The target was a DUF2796 domain-containing protein from Methylophilus.

Target sequence: MRVRFSLFLVLLSVIHPHCHAHESQQALVRLVETDDSLCLAHGGKMVSLQLTEAAMSVDQSPVEVWIDRWFMQVQTADHTRHVLTPEVPETELGCSHSIAGPQHWTLGTIKRLPVAGAPYRKD

Starting nanobody sequence: EVQLVESGGGLVQPGRSLTLSCAASGSTSSSDVDGWYRQAPGKQRELVAAIADGITVYADSVKGRFTISRDNAKNSIYLQMNSLRPEDTALYYCARESFYNSWKFYWGQGTQVTVSS

Here is the predicted structure of the unmutated complex.
């Protein structure tokens, strides 16, 4: 004797998942502009490289960032290495308007470095 | 540390010429932004001319009369000032914006240019 159960199909609204792909890849560092009296005298703002809050909460290892400087839309020879840590989470790059005209920075390679002393720590 | 020392200022008659020189010492990079500024009494310091990486910029008031140049081998910046006018009377400052290692501004102490008949 087979007992048949009628299954009531409850239609659940499918909530589309939000795409977060770009924020996870770019969450380590950002460029920020702040007021600075020297920069304001030249018509610009201070541009700084900052370690994000998310980068500090996930992992304490240093973040290496390579940066190119552009002066009046022309790439300069400046290709500089910056290392950010939770202890030193920010560095100043310069004014968004130089003494001679506008400038900006672009982010190049961004990566985590091995924690110093990790292979040599004594337990 | 960069030090900047201006020279070549003086008293001249209208229509005459002067060459300002700026001798820089210390570390340098070809991508540094070098410039000449001037400040007349009671006025704000204003850009006169700047040079970086072969790009030159001039204030409208000096275009066609002034020429900035840079000698990288001597670490020196020049301002050739032709057809001088009384309005060019000011204290002229050399400046360098350096990006080597870290961002820094450097100013000279200035050289006076006085144009009067």
């Amino acid at each position: 004797m087979r007992v048949r159960f009628s299954l009531f199909l409850v239609l659940l609204s499918v909530i589309h998942p939000h795409c977060h792909a770009h924020e996870s890849q770019q969450a380590l560092v950002r460029l920020v502009e702040t007021d600075d009296s020297l920069c304001l005298a030249h018509g610009g703002k201070m541009v700084s490289l900052q370690l994000t809050e998310a980068a500090m909460s996930v992992d304490q290892s240093p973040v290496e960032v390579w940066i190119d400087r552009w002066f009046m839309q022309v790439q300069t020879a400046d290709h500089t290495r910056h290392v950010l840590t939770p202890e030193v989470p920010e560095t100043e790059l310069g004014c968004s308007h130089s003494i001679a005209g506008p400038q900006h920075w672009t982010l190049g390679t961004i990566k985590r470095l091995p924690v110093a002393g990790a292979p040599y720590r004594k337990d | 540390e960069v030090q900047l020392v201006e020279s070549g200022g003086g008293l001249v008659q209208p229509g005459r010429s002067l060459t300002l020189s700026c001798a820089a010492s210390g570390s340098t990079s070809s991508s540094d932004v070098d410039g000449w500024y001037r400040q007349a009494p009671g006025k704000q310091r204003e850009l006169v001319a700047a040079i970086a990486d072969g790009i030159t910029v001039y204030a409208d008031s000096v275009k066609g009369r002034f020429t900035i140049s840079r000698d990288n081998a001597k670490n020196s910046i020049y301002l050739q000032m032709n057809s001088l006018r009384p309005e060019d009377t000011a204290l002229y400052y050399c400046a360098r914006e350096s990006f080597y290692n870290s961002w820094k501004f450097y100013w000279g102490q200035g050289t006076q240019v006085t144009v009067s008949s």

Every structure and binding outcome described here was computed, not measured.

## Step 1: CDR1 and CDR2 together

The nanobody received S31→K and G35→F in CDR1, with A52→F and D53→L in CDR2, and computed binding went down sharply. S31 had hydrogen-bonded to target R69 and D78, and A52 had rested against target F71. The variant could not be placed reliably on the target. Added bulk may have crowded the interface, but no single swap could be blamed, and the starting nanobody remained the parent sequence.

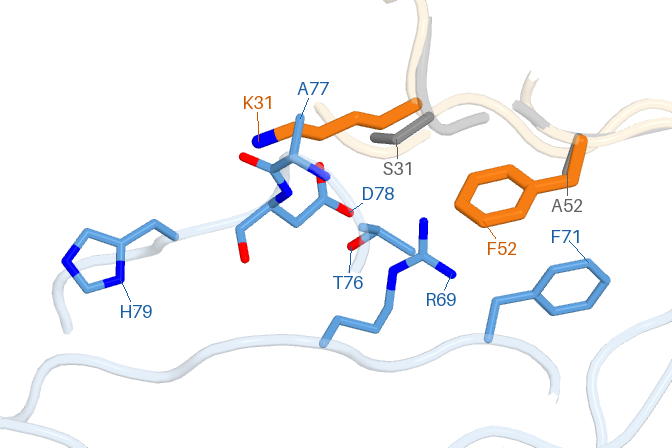
A52→F and S31→K laid onto the earlier pose near target R69, F71 and D78, with old side chains gray, new ones orange and target residues blue. Each close-up shows one of several predicted models, with close polar atoms joined by dashes; the description keeps to bonds found in a majority of the models.

## Step 2: CDR2 and position 100

A52→P, D53→R and V57→T in CDR2, together with Y100→R in CDR3, ranked lower than the parent sequence. A52 and V57 had made nonpolar contacts with target F71 and M72, respectively, while Y100 had no consistent partner. No dependable binding geometry emerged, leaving the cause unresolved.

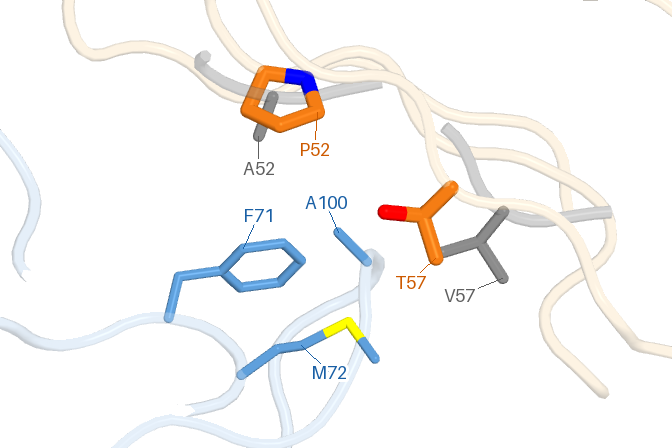
V57→T and A52→P beside target F71, M72 and A100.

## Step 3: Proline at 55

The CDR2 swap I55→P left computed binding about level and was not kept. Isoleucine had lain against target F71 and V74; proline retained F71 and met M72 instead. Binder Y37, in the framework, also gained a hydrogen bond to target H42. One nonpolar side chain apparently stood in for another.

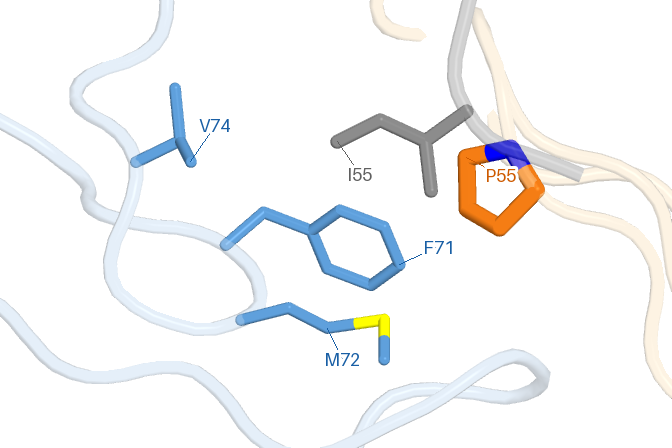
I55→P with target F71, M72 and V74.

## Step 4: Positions 100 and 105

With Y100→S and F105→Y in CDR3, the modelled interface improved, and this variant became the parent sequence. Position 100 had no lasting target contact before or after. Y105 kept phenylalanine's contacts with target L38 and I99 and added the helical residue H42. An aromatic ring with a polar tip plausibly suited this mix of aliphatic side chains and histidine, although neither swap was tested alone.

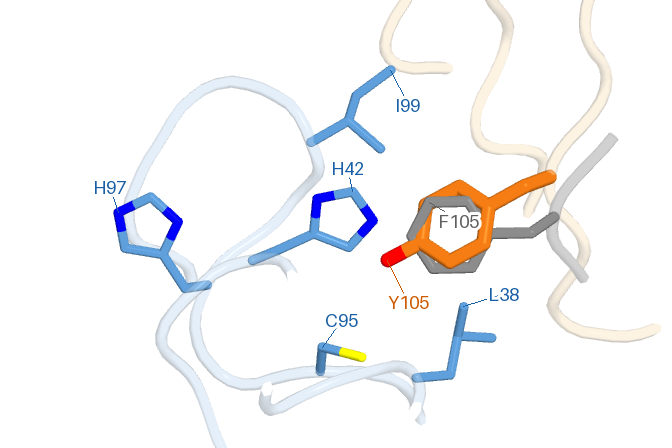
F105→Y near target L38, H42 and I99.

## Step 5: Position 53 and CDR3

D53→E in CDR2, combined with E97→Y, F99→W and Y105→G in CDR3, was far inferior by the score. D53 had hydrogen-bonded to the backbone of target A77, and E97 to target Q103 and the I99 backbone. Binder F99 had leaned on target R69 and Q103, and Y105 on target L38, H42 and I99. The variant had no trustworthy placement, perhaps because polar and aromatic contacts were disturbed at once.

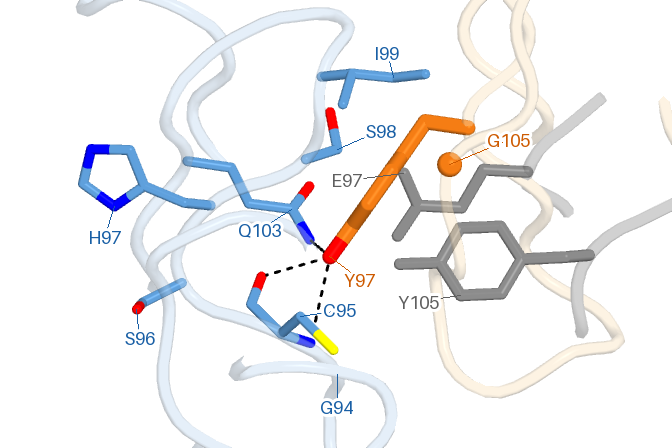
E97→Y and Y105→G near target S98, I99 and Q103.

## Step 6: Positions 33 and 99

V33→F in CDR1 and F99→L in CDR3 sent computed binding steeply down. In the parent sequence, V33 had touched target F71, and the F99 ring had lain against target R69 and Q103. The prediction settled on no clear complex, so crowding at 33 and loss of the flat ring at 99 both remained possible explanations.

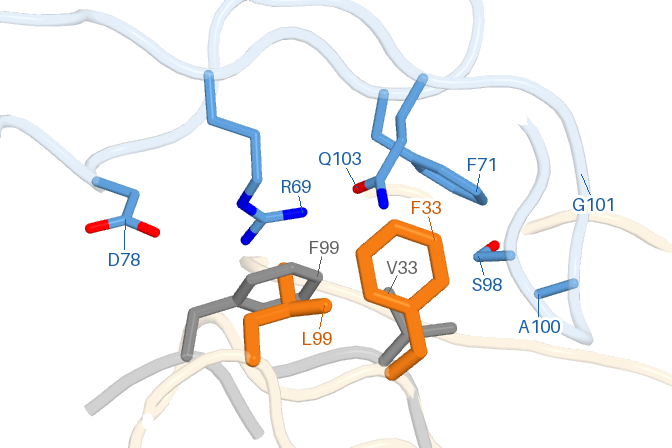
V33→F and F99→L among target R69, F71 and Q103.

## Step 7: Positions 50 and 53

The CDR2 pair A50→V and D53→S ranked far lower. A50 had only grazed target A100, while D53 had contacted target T76 and hydrogen-bonded to the A77 backbone. Branched valine may have needed too much room, or serine may have offered too little surface, but there was no reliable complex in which to check either idea.

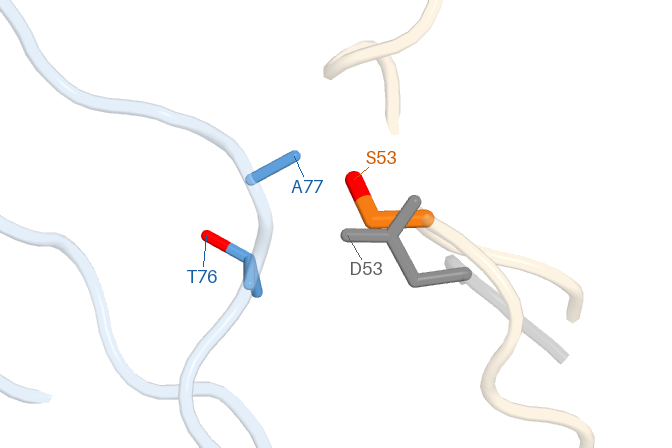
D53→S beside target T76 and A77.

## Step 8: CDR1 and position 103

The modelled interface deteriorated with S29→Q, S30→W and S31→H in CDR1 plus W103→K in CDR3. Q29 found no stable partner, W30 reached target A77, and H31 kept the backbone hydrogen bond to target R69 while touching A77 and D78. The hydrogen bond to target D78 was lost.

Binder W103 had covered target L38, C39, M46, G94 and C95. Lysine retained M46 and formed salt bridges with target D36 and E92. These charge pairs may have been poor compensation for uncovering a largely nonpolar patch, though the CDR1 swaps could also have contributed.

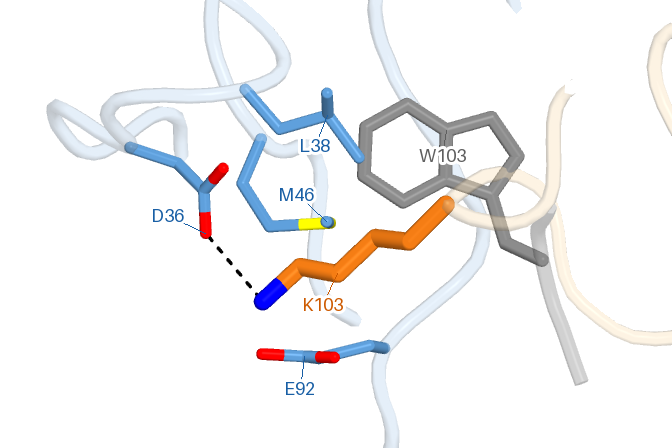
W103→K near target D36, L38, M46 and E92, with the old binder laid onto the new pose.

## Step 9: Positions 53 and 99

D53→E in CDR2 with F99→V in CDR3 was inferior by the score. E53 touched target T76 and A77 but lacked aspartate's hydrogen bond to the backbone. V99 gave up target R69 and Q103 and merely brushed D78, while binder Y105 lost target L38. Valine was probably too short to replace the ring, although its effect was not isolated.

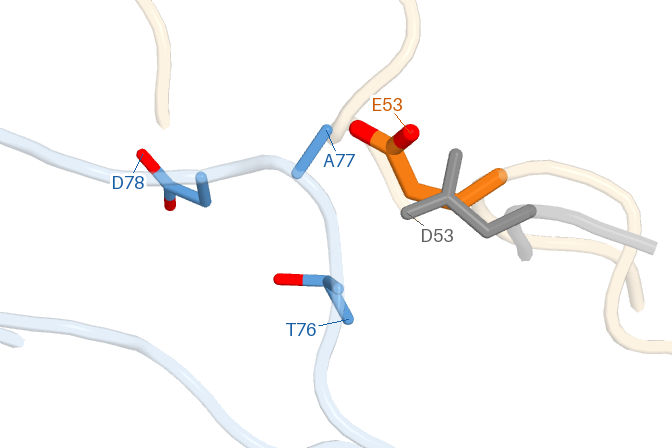
D53→E with target T76, A77 and D78.

## Step 10: Alanine at 33

V33→A in CDR1 ranked about equal to the parent sequence, which was retained. Position 33 traded target F71 for I99. Binder Y37, A50 and V57 gained contacts with target H42, I99 and A100, respectively, but binder Y37 and D53 lost hydrogen bonds to the target backbone, and framework L47 lost target A100. The gains and losses seemed to cancel.

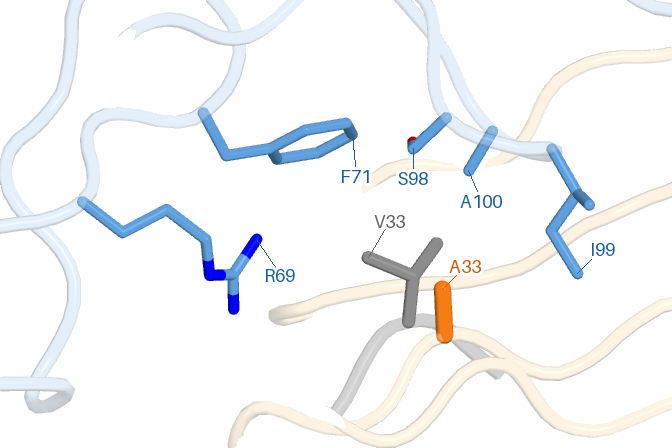
V33→A near target F71, I99 and A100.

## Step 11: Leucine at 53

With D53→L alone in CDR2, computed binding went up greatly, giving a new parent sequence. Leucine surrendered the hydrogen bond to target A77, kept T76 and reached F71. Binder L47 and A50 also settled against target I99, although binder V33 left F71.

The aromatic F71, on a target strand, likely favored a greasy neighbor over a carboxylate that is costly to remove from water. The same swap had been part of step 1, showing that a poorly ranked combination can conceal a useful change.

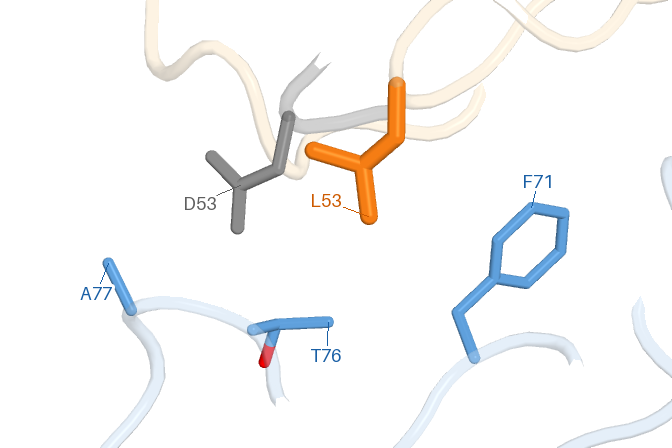
D53→L beside target F71, T76 and A77.

## Step 12: Positions 103 and 105

W103→L and Y105→V in CDR3 made the modelled interface deteriorate severely. W103 had spanned target L38, M46 and the strand from E92 to C95, with Y105 also resting on L38. No credible bound arrangement was found. The smaller aliphatic side chains presumably could not cover the surface that the rings had occupied.

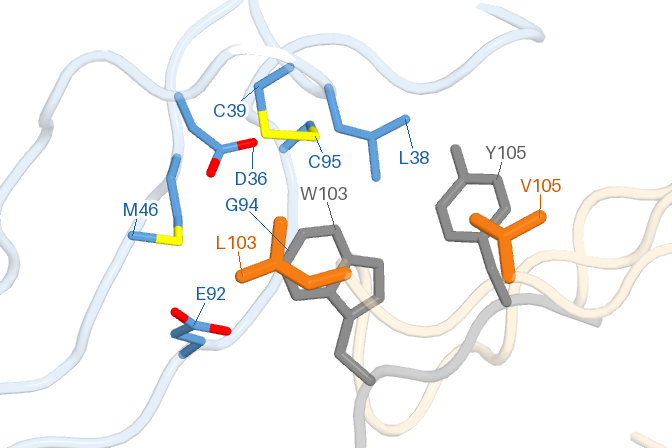
W103→L and Y105→V laid onto the earlier pose near target L38, M46, E92 and C95.

## Step 13: Proline at 33

V33→P in CDR1 ranked lower. Valine had contacted target I99, and proline extended this to S98 and A100. However, binder L47 and A50 lost their hold on target I99, and binder D32 came close to the likewise negative target D78. That repulsion and the lost packing may have outweighed proline's local gains.

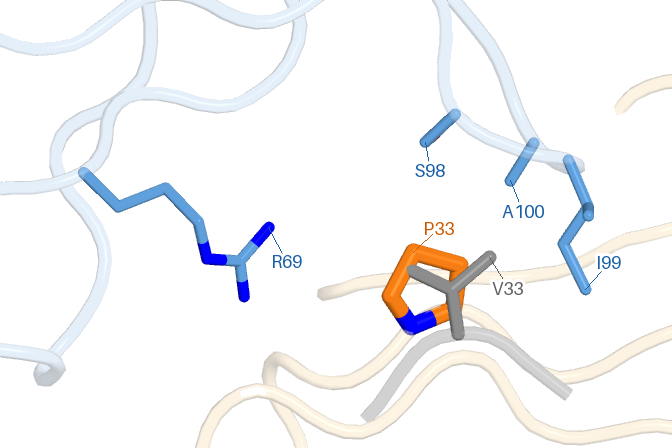
V33→P with target R69, S98, I99 and A100.

## Step 14: Positions 33, 34, 52 and 57

V33→A and D34→L in CDR1, with A52→L and V57→T in CDR2, proved superior by the score, and all were carried into the parent sequence. A33 still met target I99, which L34, like the aspartate before it, only skimmed. L52 kept target F71, while T57 loosened the contact with target A100. Elsewhere, binder E97 gained contact with target S98 and a hydrogen bond to the I99 backbone, and binder S31 switched a hydrogen bond from target D78 to the A77 backbone.

More nonpolar surface beside F71, or removal of the charge at 34, could have helped. V33→A had been neutral on an earlier background, but the credit here belonged to the group.

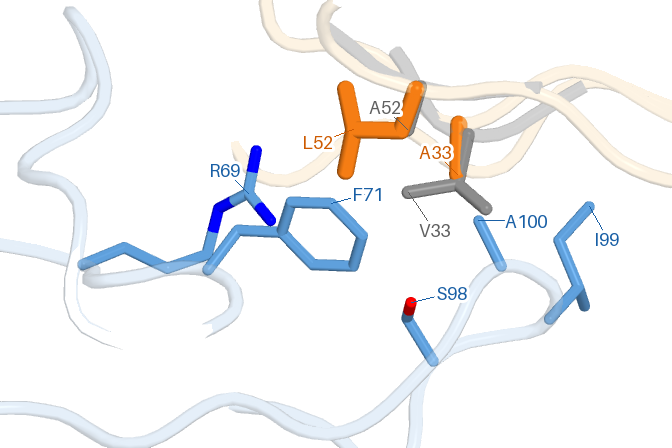
V33→A and A52→L near target F71, S98 and I99.

## Step 15: Isoleucine at 35

Computed binding went down with G35→I in CDR1. Glycine had scarcely reached target I99, whereas isoleucine pressed against it. Binder L47 also gained that contact, but binder A33 lost it and A50 lost target A100. The added bulk may have shifted the target loop away from these small residues, so a new hydrophobic contact did not amount to a better fit.

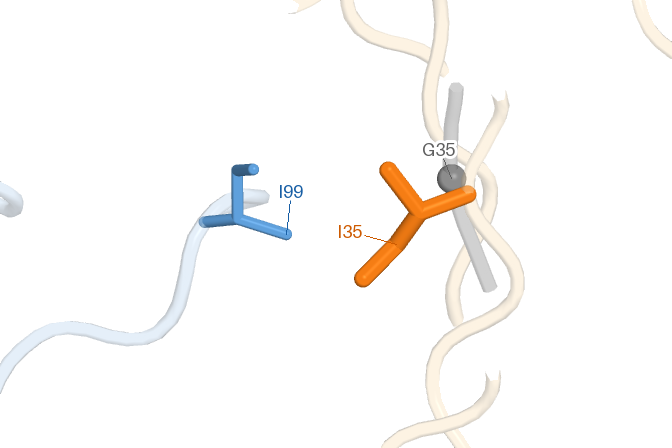
G35→I beside target I99.

## Step 16: Swaps across the CDRs

L34→T in CDR1, L52→P and T57→V in CDR2, and Y105→F in CDR3 together ranked far lower. L52 had sat against target F71, and Y105 against target L38 and H42. The variant's placement was too uncertain to read contacts from. Because V57 and F105 restored starting residues, suspicion fell more on T34 and P52. Proline at 52, also present in step 2, may have distorted CDR2, but it was never tested alone.

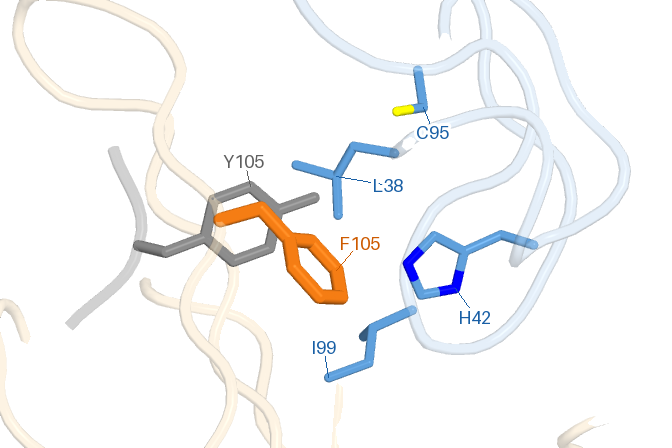
Y105→F near target L38, H42, C95 and I99.

## Step 17: Leucine at 103

On its own, W103→L in CDR3 was inferior by the score. Tryptophan had spread across target L38, C39, M46 and E92 through C95, whereas leucine made only glancing contact with part of that patch. New contacts from binder F99 to target G94 and S98 did not make up the difference. Hydrophobicity alone seemed insufficient without the breadth of the indole ring.

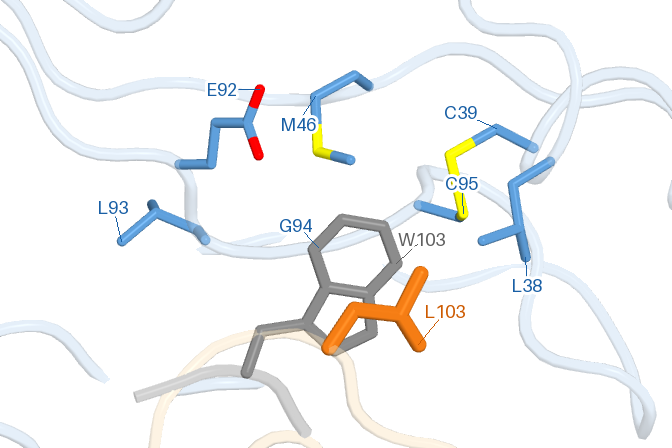
W103→L with target L38, C39, M46 and E92 through C95.

## The resulting design

The parent sequence established in step 14 was the best overall and ranked far higher than the start. It carried V33→A, D34→L, A52→L, D53→L, V57→T, Y100→S and F105→Y, and its interface was predicted with confidence.

Final sequence: EVQLVESGGGLVQPGRSLTLSCAASGSTSSSDALGWYRQAPGKQRELVAAILLGITTYADSVKGRFTISRDNAKNSIYLQMNSLRPEDTALYYCARESFSNSWKYYWGQGTQVTVSS

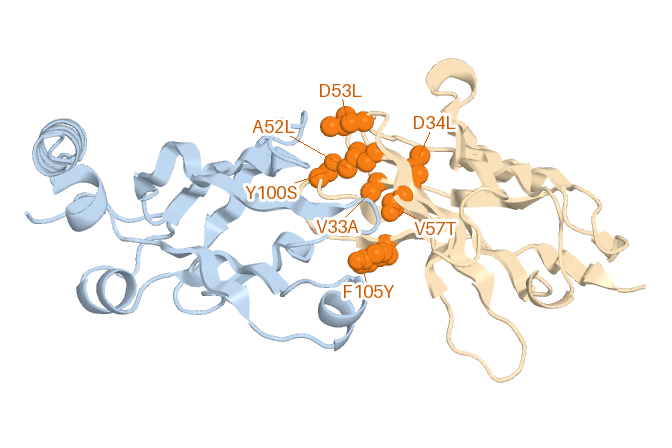
The whole final complex, with the target pale blue, the binder pale orange and side chains that differ from the start as orange spheres.

## What the predictions favored

The predictions favored broad aromatic side chains in CDR3. The clearest case was tryptophan at binder position 103, covering target L38, C39, M46 and the E92 to C95 strand. With less direct evidence, they favored tyrosine at 105 against target L38 and H42, and phenylalanine at 99 against target R69, Q103 and W105.

Around target F71, the preferred surface was nonpolar, formed by binder L52, L53 and I55. Leucine at 53 gave the only gain traced to a single swap, while 55 tolerated proline. The target loop bearing I99 and A100 was best matched by small binder residues: A33, G35 and A50. Hydrogen bonds completed the modelled interface, from binder S31 to target R69 and A77, from binder Y37 to target H42, and from binder E97 to the backbone of target I99.

Single swaps argued against proline at 33, isoleucine at 35 and leucine at 103. Combined swaps suggested also avoiding proline at 52, lysine at 103, and removal of the rings at 99 and 105.